# Shaping a nanobody against an archaeal AsnC/Lrp protein

The target is an archaeal transcription regulator AsnC/Lrp ligand binding domain-containing protein.

Target sequence: MLFQICDTMNRVYVLVNVKRGTVKDVLKEISRLKGVSEVSIVSGRYDMFAKIEGESLPVITDTIINRIHKIVGVERTETLIALDLDITGEEGPAVRAF

Starting nanobody, numbered sequentially along the chain: QVQLQESGGGLVQPGGSLRLSCAASGSIESIDAVGWYRQPPGKQREWVATINSNGFKVYADSVKGRFAISRDNAKNTVYLQMNDLKPEDTAVYYCNAEDDGEDSWGQGTQVTVSS

Here is the predicted structure of the unmutated complex.
């Protein structure tokens, strides 16, 4: 059995509230950011949903604090860090330890 | 700072197609975002499309479904496939690269949609 190497892709979801009339501008600016793999306008308590992926949680946190929070029109964010269950999909027999 | 050069502009009839190319002087693989803007005659420059380092693509409403952005990291080139062109698509098209908050711009390529 191989030891897992902790080199996984972190997934972070950011819920975003924006100033009225800025939704399209904020969507454009978030879409330009490194690590962003989805931006959607949503209904409910928040205006926008963004998915950010990366190998480094500190780098993702830096993007939120130093880029997303500084976008003109962004008023509030809530950050959700995806937690992976350790249910390893069985790899093919070729991954067995030698 | 990366240098950008656009090509592929020209005169096309309404309903026609063009593919714009944007060649970069260096690697675009790690650049935060590359995209296209356009400046119609007598108007402000407007955003068209963006592709970020993850391959996430976003389009302005006015071009969605007609334009497709793509990139080829091996060639350090970004493309804009423009289909079903309309007279209102007439503009100078500029390539843009944004890396760590700094923008680089090309010189622009003219696209004219006219009979």
């Amino acid at each position: 059995m191989l030891f897992q190497i902790c080199d996984t892709m972190n997934r972070v979801y950011v819920l975003v509230n924006v100033k009225r009339g800025t939704v399209k501008d904020v969507l454009k600016e978030i879409s330009r950011l490194k690590g962003v793999s989805e931006v959607s306008i949503v209904s409910g308590r928040y205006d926008m949903f963004a998915k950010i992926e990366g190998e480094s949680l500190p780098v993702i946190t830096d993007t939120i604090i130093n880029r997303i929070h500084k976008i003109v029109g962004v008023e509030r964010t809530e950050t959700l860090i995806a937690l992976d269950l350790d249910i390893t999909g069985e790899e093919g027999p070729a991954v067995r330890a030698f | 700072q990366v240098q950008l050069q656009e090509s592929g502009g020209g005169l096309v009839q309404p309903g026609g197609s063009l593919r714009l190319s944007c060649a970069a002087s260096g690697s675009i693989e790690s650049i935060d975002a590359v995209g296209w803007y356009r400046q119609p005659p007598g108007k402000q420059r407007e955003w068209v499309a963006t592709i970020n380092s993850n391959g996430f693509k976003v389009y302005a409403d006015s071009v969605k479904g007609r334009f497709a952005i793509s990139r080829d990291n091996a060639k350090n080139t970004v493309y804009l496939q423009m289909n079903d062109l309309k007279p209102e698509d007439t503009a100078v098209y500029y390539c843009n690269a944004e890396d760590d908050g700094e923008d680089s711009w090309g010189q622009g390529t003219q696209v004219t949609v006219s009979s």

Every structure and binding outcome here is a model's prediction, not a measurement.

## CDR2 and the neighbouring loops

Q: What does N52V do in the binder's CDR2?

A: It is predicted to be severely damaging. Binder Asn52 lies against target Arg32 and hydrogen-bonds to the backbone of target Leu33 and Val36. Valine's side chain cannot form such bonds, which may explain why the model finds no reliable pose.

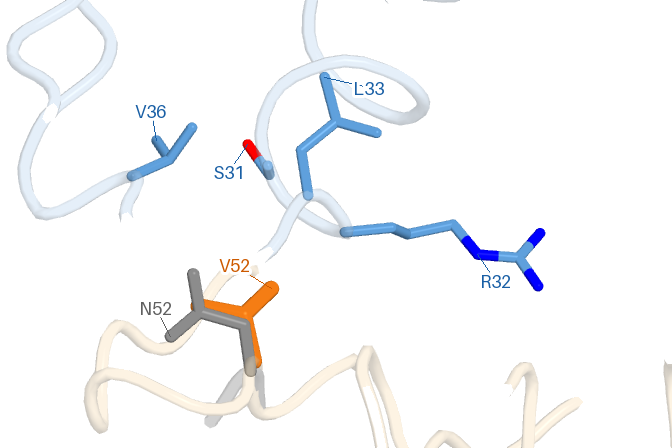
N52V overlaid on the parent's pose, with the old side chain gray, the new one orange, and target Ser31, Arg32, Leu33 and Val36 blue. Here and below, any dashes link polar atoms that lie close in one sampled model; the text goes by what most predictions agree on, which may be fewer bonds.

Q: How do S30A and A33V in CDR1 fare with F56A in CDR2?

A: The variant greatly underperforms in silico, and its placement is uncertain. In the parent, Ser30 grazes target Lys34, Ala33 meets target Arg32, and Phe56 covers target Ser31 and Val36 through Val39. Removing that broad ring is a plausible cost, though the changes cannot be separated.

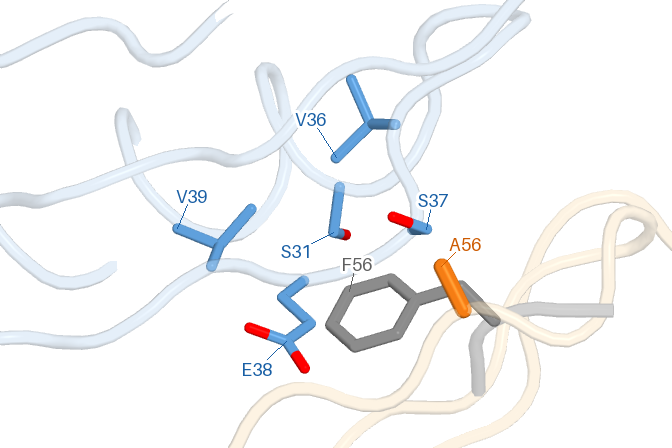
F56A beside target Ser31 and Val36 through Val39.

Q: What about A33N with N96R in CDR3?

A: The calculation strongly disfavors the pair and yields no dependable complex. Binder Ala33 rests on target Arg32, which binder Asn96 only brushes. Extra bulk and a positive charge near that arginine could cause crowding and repulsion.

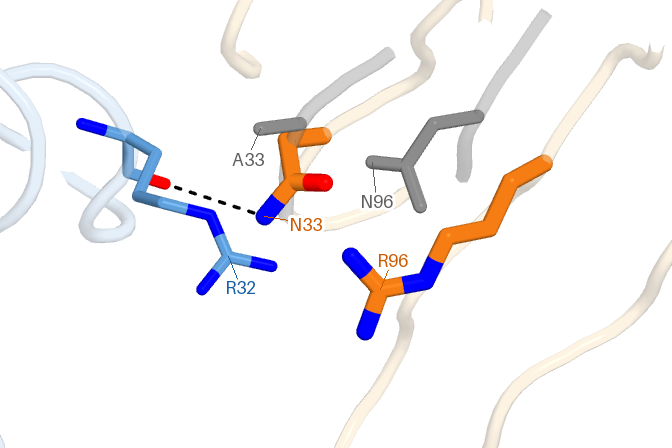
A33N and N96R around target Arg32.

Q: Suppose N52E is combined with D103G in CDR3?

A: Binding is far less likely, by the model, and no convincing pose emerges. The binder gives up the Asn52 amide that bonds to the target backbone, and the Asp103 salt bridge to target Arg32. Either loss could matter, since charged glutamate cannot donate hydrogen bonds and glycine has no charge.

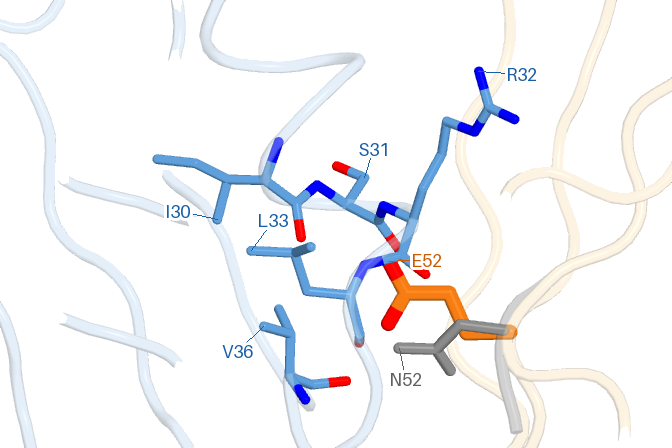
N52E superimposed on the parent's pose, near target Ile30 through Leu33 and Val36.

## CDR1, CDR3 and the target's arginines

Q: How does G101D, alone in CDR3, compare with the parent?

A: It underperforms in silico, so the starting design remains the parent. Binder Gly101 lightly touches target Arg67, and an acid might seem a natural partner, yet the variant cannot be placed reliably. The contacts do not explain this; perhaps the loop needs glycine's flexibility.

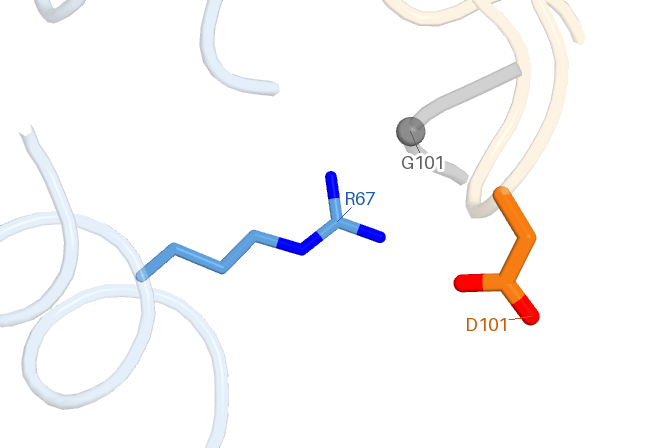
G101D near target Arg67.

Q: What follows from D32S in CDR1 and N96D in CDR3?

A: The pair is predicted to be advantageous, and this variant becomes the parent. Binder position 32 trades a salt bridge with target Arg67 for serine hydrogen bonds to the backbone of target Arg32 and Lys34. Binder Asp96 turns a glancing contact with target Arg32 into a salt bridge, and binder Ser30 gains a backbone hydrogen bond with target Lys34. Better charge pairing and a better-seated CDR1 may both contribute.

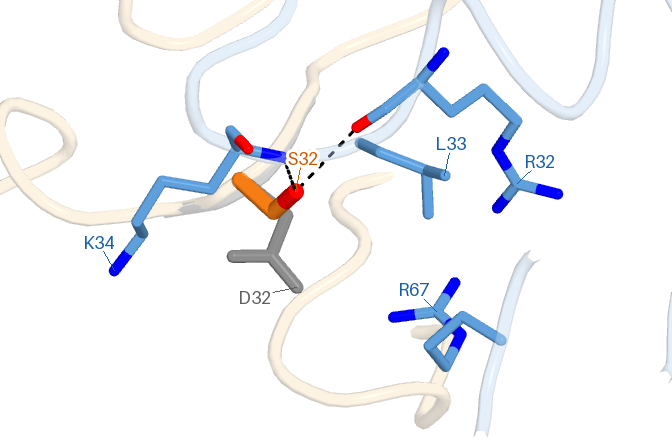
D32S with target Arg32, Leu33, Lys34 and Arg67.

## Along the target's strand

Q: Where do F56E and G101Q take the design?

A: They are strongly disfavored by the calculation, which settles on no trustworthy pose. Binder Phe56 lay across the strand that holds target Glu38, so glutamate may both sacrifice packing and meet a like charge. Replacing binder Gly101, near target Arg67, could add to the cost.

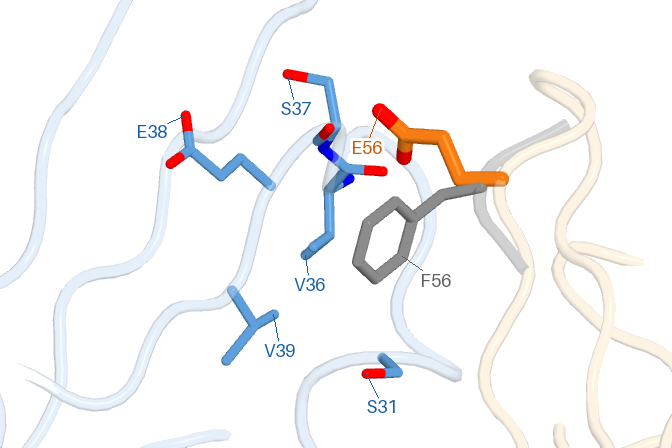
F56E laid onto the parent's pose, by target Ser31 and Val36 through Val39.

Q: What if the reversion S32D accompanies F56Y?

A: The combination is predicted to be tolerated, about level with the parent, which stays. Binder Tyr56 keeps most of the ring's packing and hydrogen-bonds to the backbone of target Val39, while binder Asn54 gains a bond to that of target Val36. Binder Asp32 recovers target Arg67, but the hydrogen bonds made by binder Ser32 and Ser30 disappear. Gains and losses may cancel.

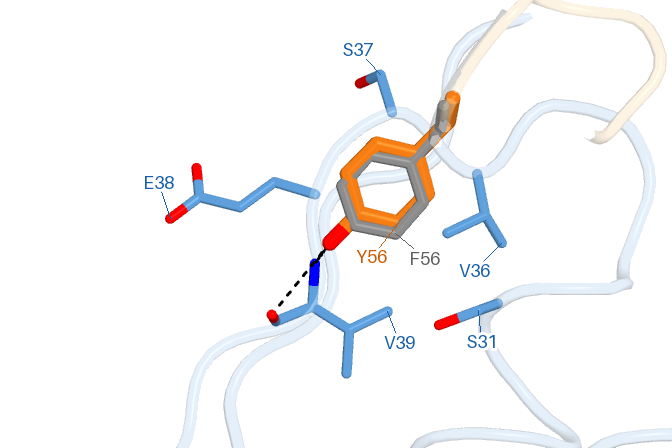
F56Y alongside target Ser31 and Val36 through Val39.

Q: And F56Y by itself?

A: It outperforms the parent in silico and is carried forward. The ring retains its packing, its hydroxyl reaches the backbone of target Val39, and binder Asn54 again bonds to target Val36. Tyrosine seems to suit a strand offering both a surface and a free backbone partner. Comparison with the previous variant also favors serine over aspartate at binder position 32.

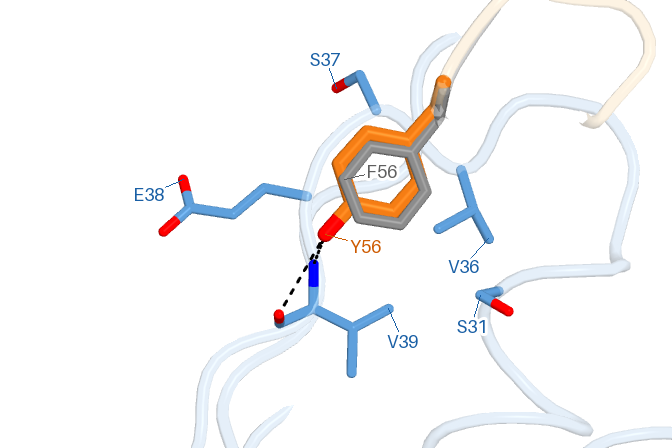
F56Y against target Ser31, Val36, Ser37, Glu38 and Val39.

## The loops around target Arg32 and Lys34

Q: What comes of I31L in CDR1 with E98D in CDR3?

A: The calculation is essentially indifferent, and neither change is kept. Binder residue 31 skims target Lys34 either way. The shorter binder Asp98 preserves glutamate's packing on target Arg32 and salt bridge to target Arg67, and adds a bridge to Arg32. Binder Ser32 loses its bond to that arginine's backbone, possibly offsetting the gain.

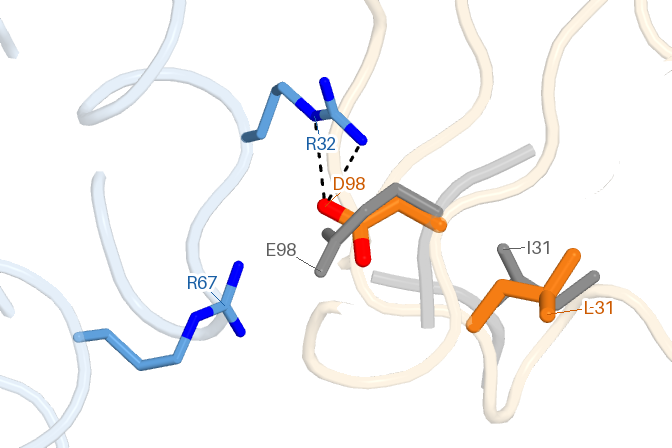
E98D and I31L, shown with target Arg32 and Arg67.

Q: How does E98D fare when its partner is S32P?

A: This variant is much less likely to bind, by the model, and lacks a credible pose. Proline removes the binder Ser32 hydroxyl, which bonded to the backbone of target Arg32 and Lys34, and restricts the loop. Since E98D was tolerated beside I31L, suspicion falls on proline in this particular setting, though it is not tested alone.

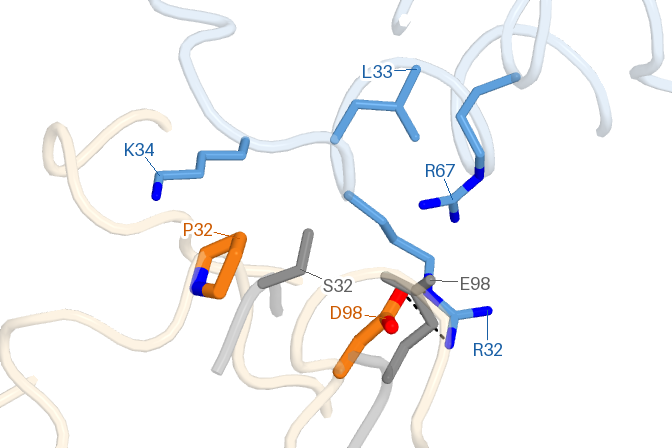
S32P and E98D near target Arg32, Leu33, Lys34 and Arg67.

Q: What happens with S32E and, in CDR2, N54F?

A: Heavy damage is predicted. Binder Glu32 exchanges serine's hydrogen bonds for contact with target Leu33 and a salt bridge to target Arg67. Binder Phe54 leans on target Ser37 and Glu53, abandoning asparagine's bonds to the backbone of target Gly35 and Val36. Elsewhere, target Arg32 gains a bridge to binder Glu98 but loses binder Asp103, and binder Tyr56 slips off target Val36. The new contacts apparently cannot replace the old.

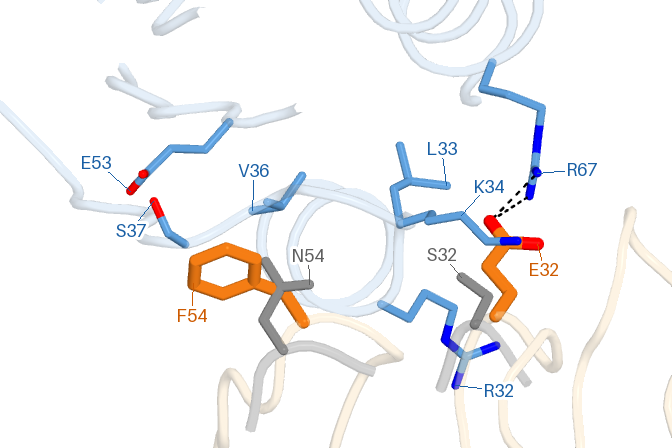
N54F and S32E among target residues including Leu33, Ser37, Glu53 and Arg67.

Q: What do I31L and E98D give together with K57I in CDR2?

A: The trio is favored by the calculation and enters the parent. Binder Leu31 still skims target Lys34, and binder Asp98 bridges target Arg32 and Arg67. Binder Asp100 gains a salt bridge to target Lys34 as binder Ser32 loosens its hold. K57I is all that separates this variant from the earlier neutral pair, yet neither lysine nor isoleucine steadily touches the target. Its benefit is presumably indirect, perhaps through local shape or reduced positive charge.

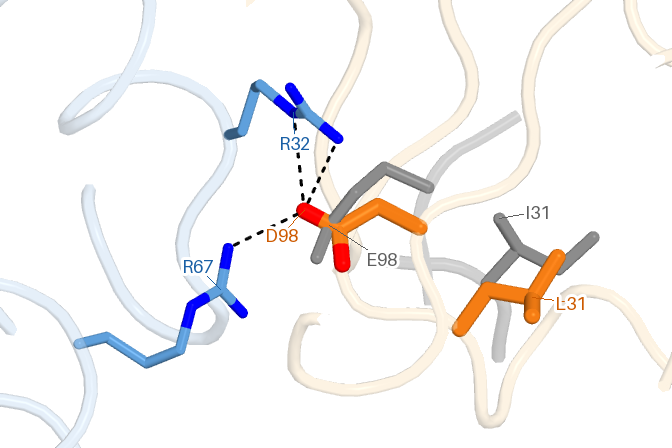
E98D and I31L with target Arg32 and Arg67.

## Across the CDR2 and CDR3 surfaces

Q: How does this parent respond to N52L?

A: The variant underperforms badly in silico, with no well-defined complex. Binder Asn52 by now bonds to the backbone of target Ser31, Leu33 and Val36. Leucine is similar in size but nonpolar. Together with the valine and glutamate variants, this suggests that the site needs the amide's hydrogen bonding.

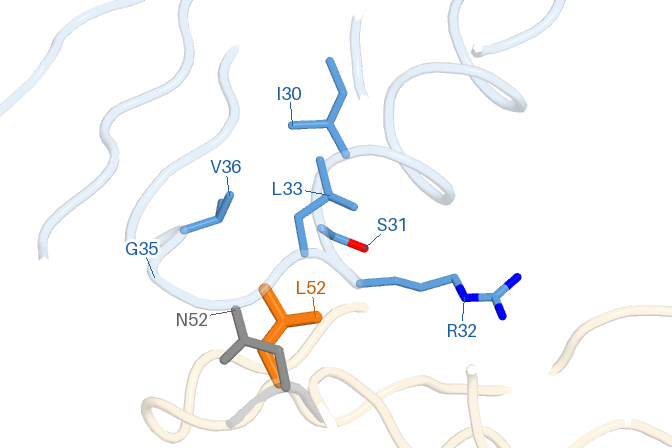
N52L overlaid on the parent's pose, amid target Ile30 through Leu33, Gly35 and Val36.

Q: What is the effect of L31I, V58F and D100R?

A: They are predicted to be highly damaging. Binder Val58 sat against target Leu27 and Ser31, whereas phenylalanine leaves Leu27 and reaches target Glu38 and Val39. Binder Arg100 forfeits the salt bridge to target Lys34, and binder Ile31 makes no lasting contact. Despite new hydrogen bonds elsewhere, binder Asn52 loses its grip on target Ser31 and Arg32. A displaced CDR2 and the charge reversal are both plausible causes.

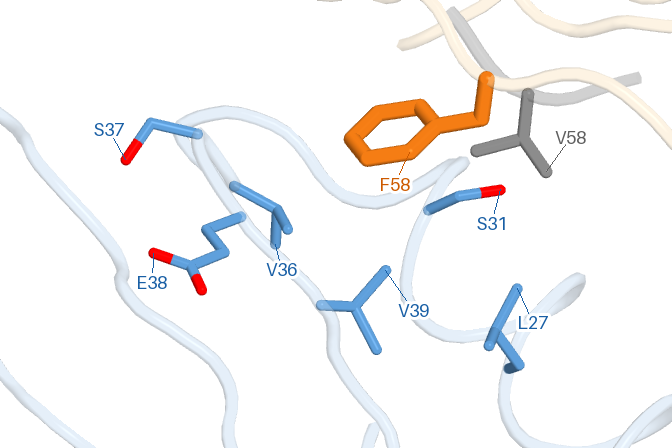
V58F with target Leu27, Ser31 and Val36 through Val39.

Q: What about D96A and D100Q, both in CDR3?

A: The model rates this variant less likely to bind. Binder Ala96 gives up the salt bridge to target Arg32, and binder Gln100 gives up that to target Lys34, merely brushing target Arg67. Binder Ser53 gains contact with target Lys34, but binder Ser30 and Asn54 lose hydrogen bonding. Poorer charge matching probably contributes, though neither acid's share is known.

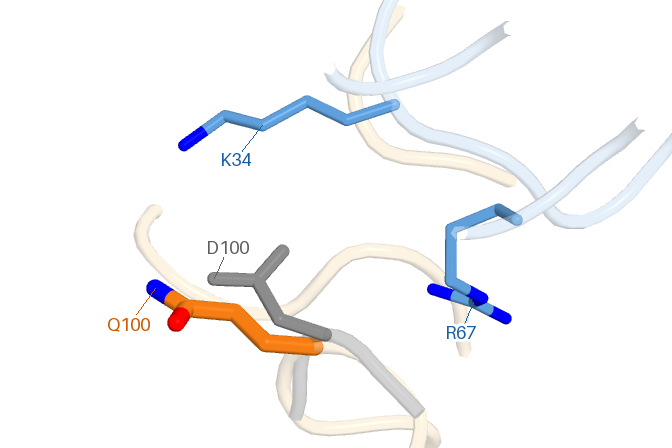
D100Q near target Lys34 and Arg67.

Q: How does S32P do alongside V58Q?

A: The variant outperforms the parent in silico and replaces it. Binder Pro32 has no steady contact where serine had only faint ones, and binder Gln58 meets target Leu27 and Ser31 as valine did. In the framework, Tyr37 gains a hydrogen bond to target Lys28, and Trp47 reaches target Lys24. Meanwhile, binder Ser30 and Asp100 lose their bonds to target Lys34, and binder Thr50 leaves target Arg32.

These exchanges do not clearly explain the gain. Proline may be acceptable now because serine had already lost its hydrogen bonds in this parent.

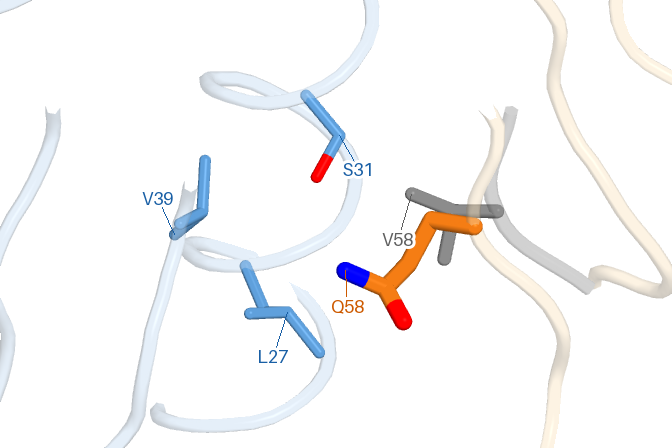
V58Q beside target Leu27, Ser31 and Val39.

Q: What do S53R, Y56W and Q58V do within CDR2?

A: The calculation heavily disfavors them and gives no reliable pose, so the parent stands. Binder Ser53 grazed target Lys34, which might repel an arginine. Tryptophan is bulkier than binder Tyr56 and lacks the hydroxyl that bonded to target Val39, while valine undoes the glutamine beside target Leu27 and Ser31. Any of these could contribute.

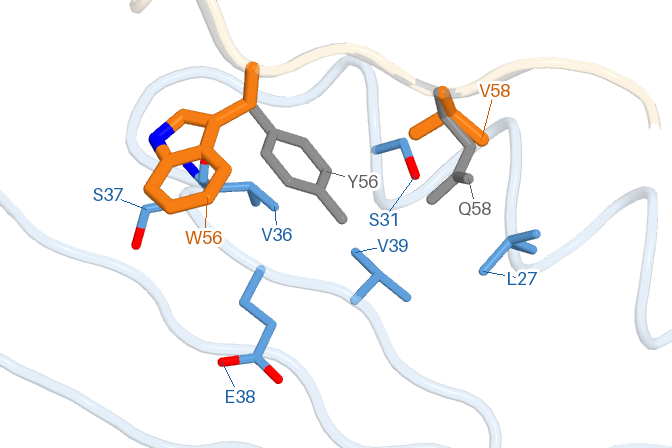
Y56W and Q58V placed on the parent's pose, with target Leu27, Ser31 and Val36 through Val39.

## The whole interface

The best design carries I31L, D32P, F56Y, K57I, V58Q, N96D and E98D relative to the start. It far outperforms the starting nanobody in silico, and its interface is modelled with confidence.

Final sequence: QVQLQESGGGLVQPGGSLRLSCAASGSIESLPAVGWYRQPPGKQREWVATINSNGYIQYADSVKGRFAISRDNAKNTVYLQMNDLKPEDTAVYYCDADDDGEDSWGQGTQVTVSS

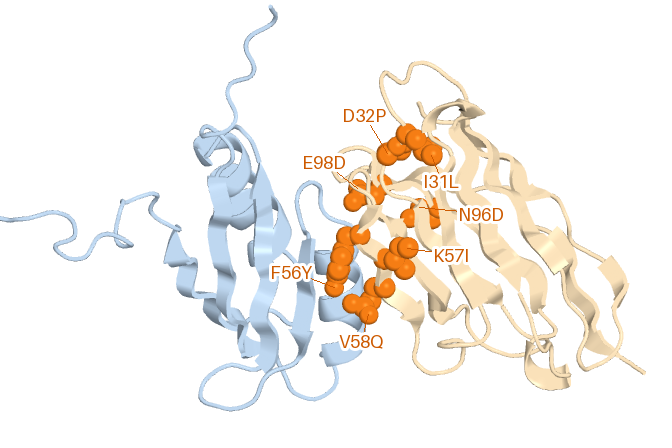
The final complex, with the target pale blue, the binder pale orange, and side chains that differ from the start as orange spheres.

The predictions favor a CDR2 that hydrogen-bonds to the target's backbone: Asn52 to target Ser31, Leu33 and Val36, and Asn54 to target Gly35 and Val36. At binder position 56 they prefer tyrosine, whose ring covers the strand while its hydroxyl reaches target Val39.

They also favor acids around target Arg32, supplied by binder Asp96, Asp98 and Asp103, with Asp98 also engaging target Arg67. The small binder Ala33 sits against target Arg32. Binder Tyr37, Trp47 and Gln58 cover the helix at target Lys24, Leu27, Lys28 and Ser31, and isoleucine is preferred at binder position 57 without steady contact.

The predictions argue against nonpolar replacements for binder Asn52 and aspartate in place of binder Gly101. Less certainly, because the changes came in groups, they discourage removing or enlarging the binder's ring at 56, adding bulk at 33, placing phenylalanine at 54 or 58, stripping acids from CDR3, and bringing arginine to this positively charged face. Proline at binder position 32 appears to depend on the changes that accompany it.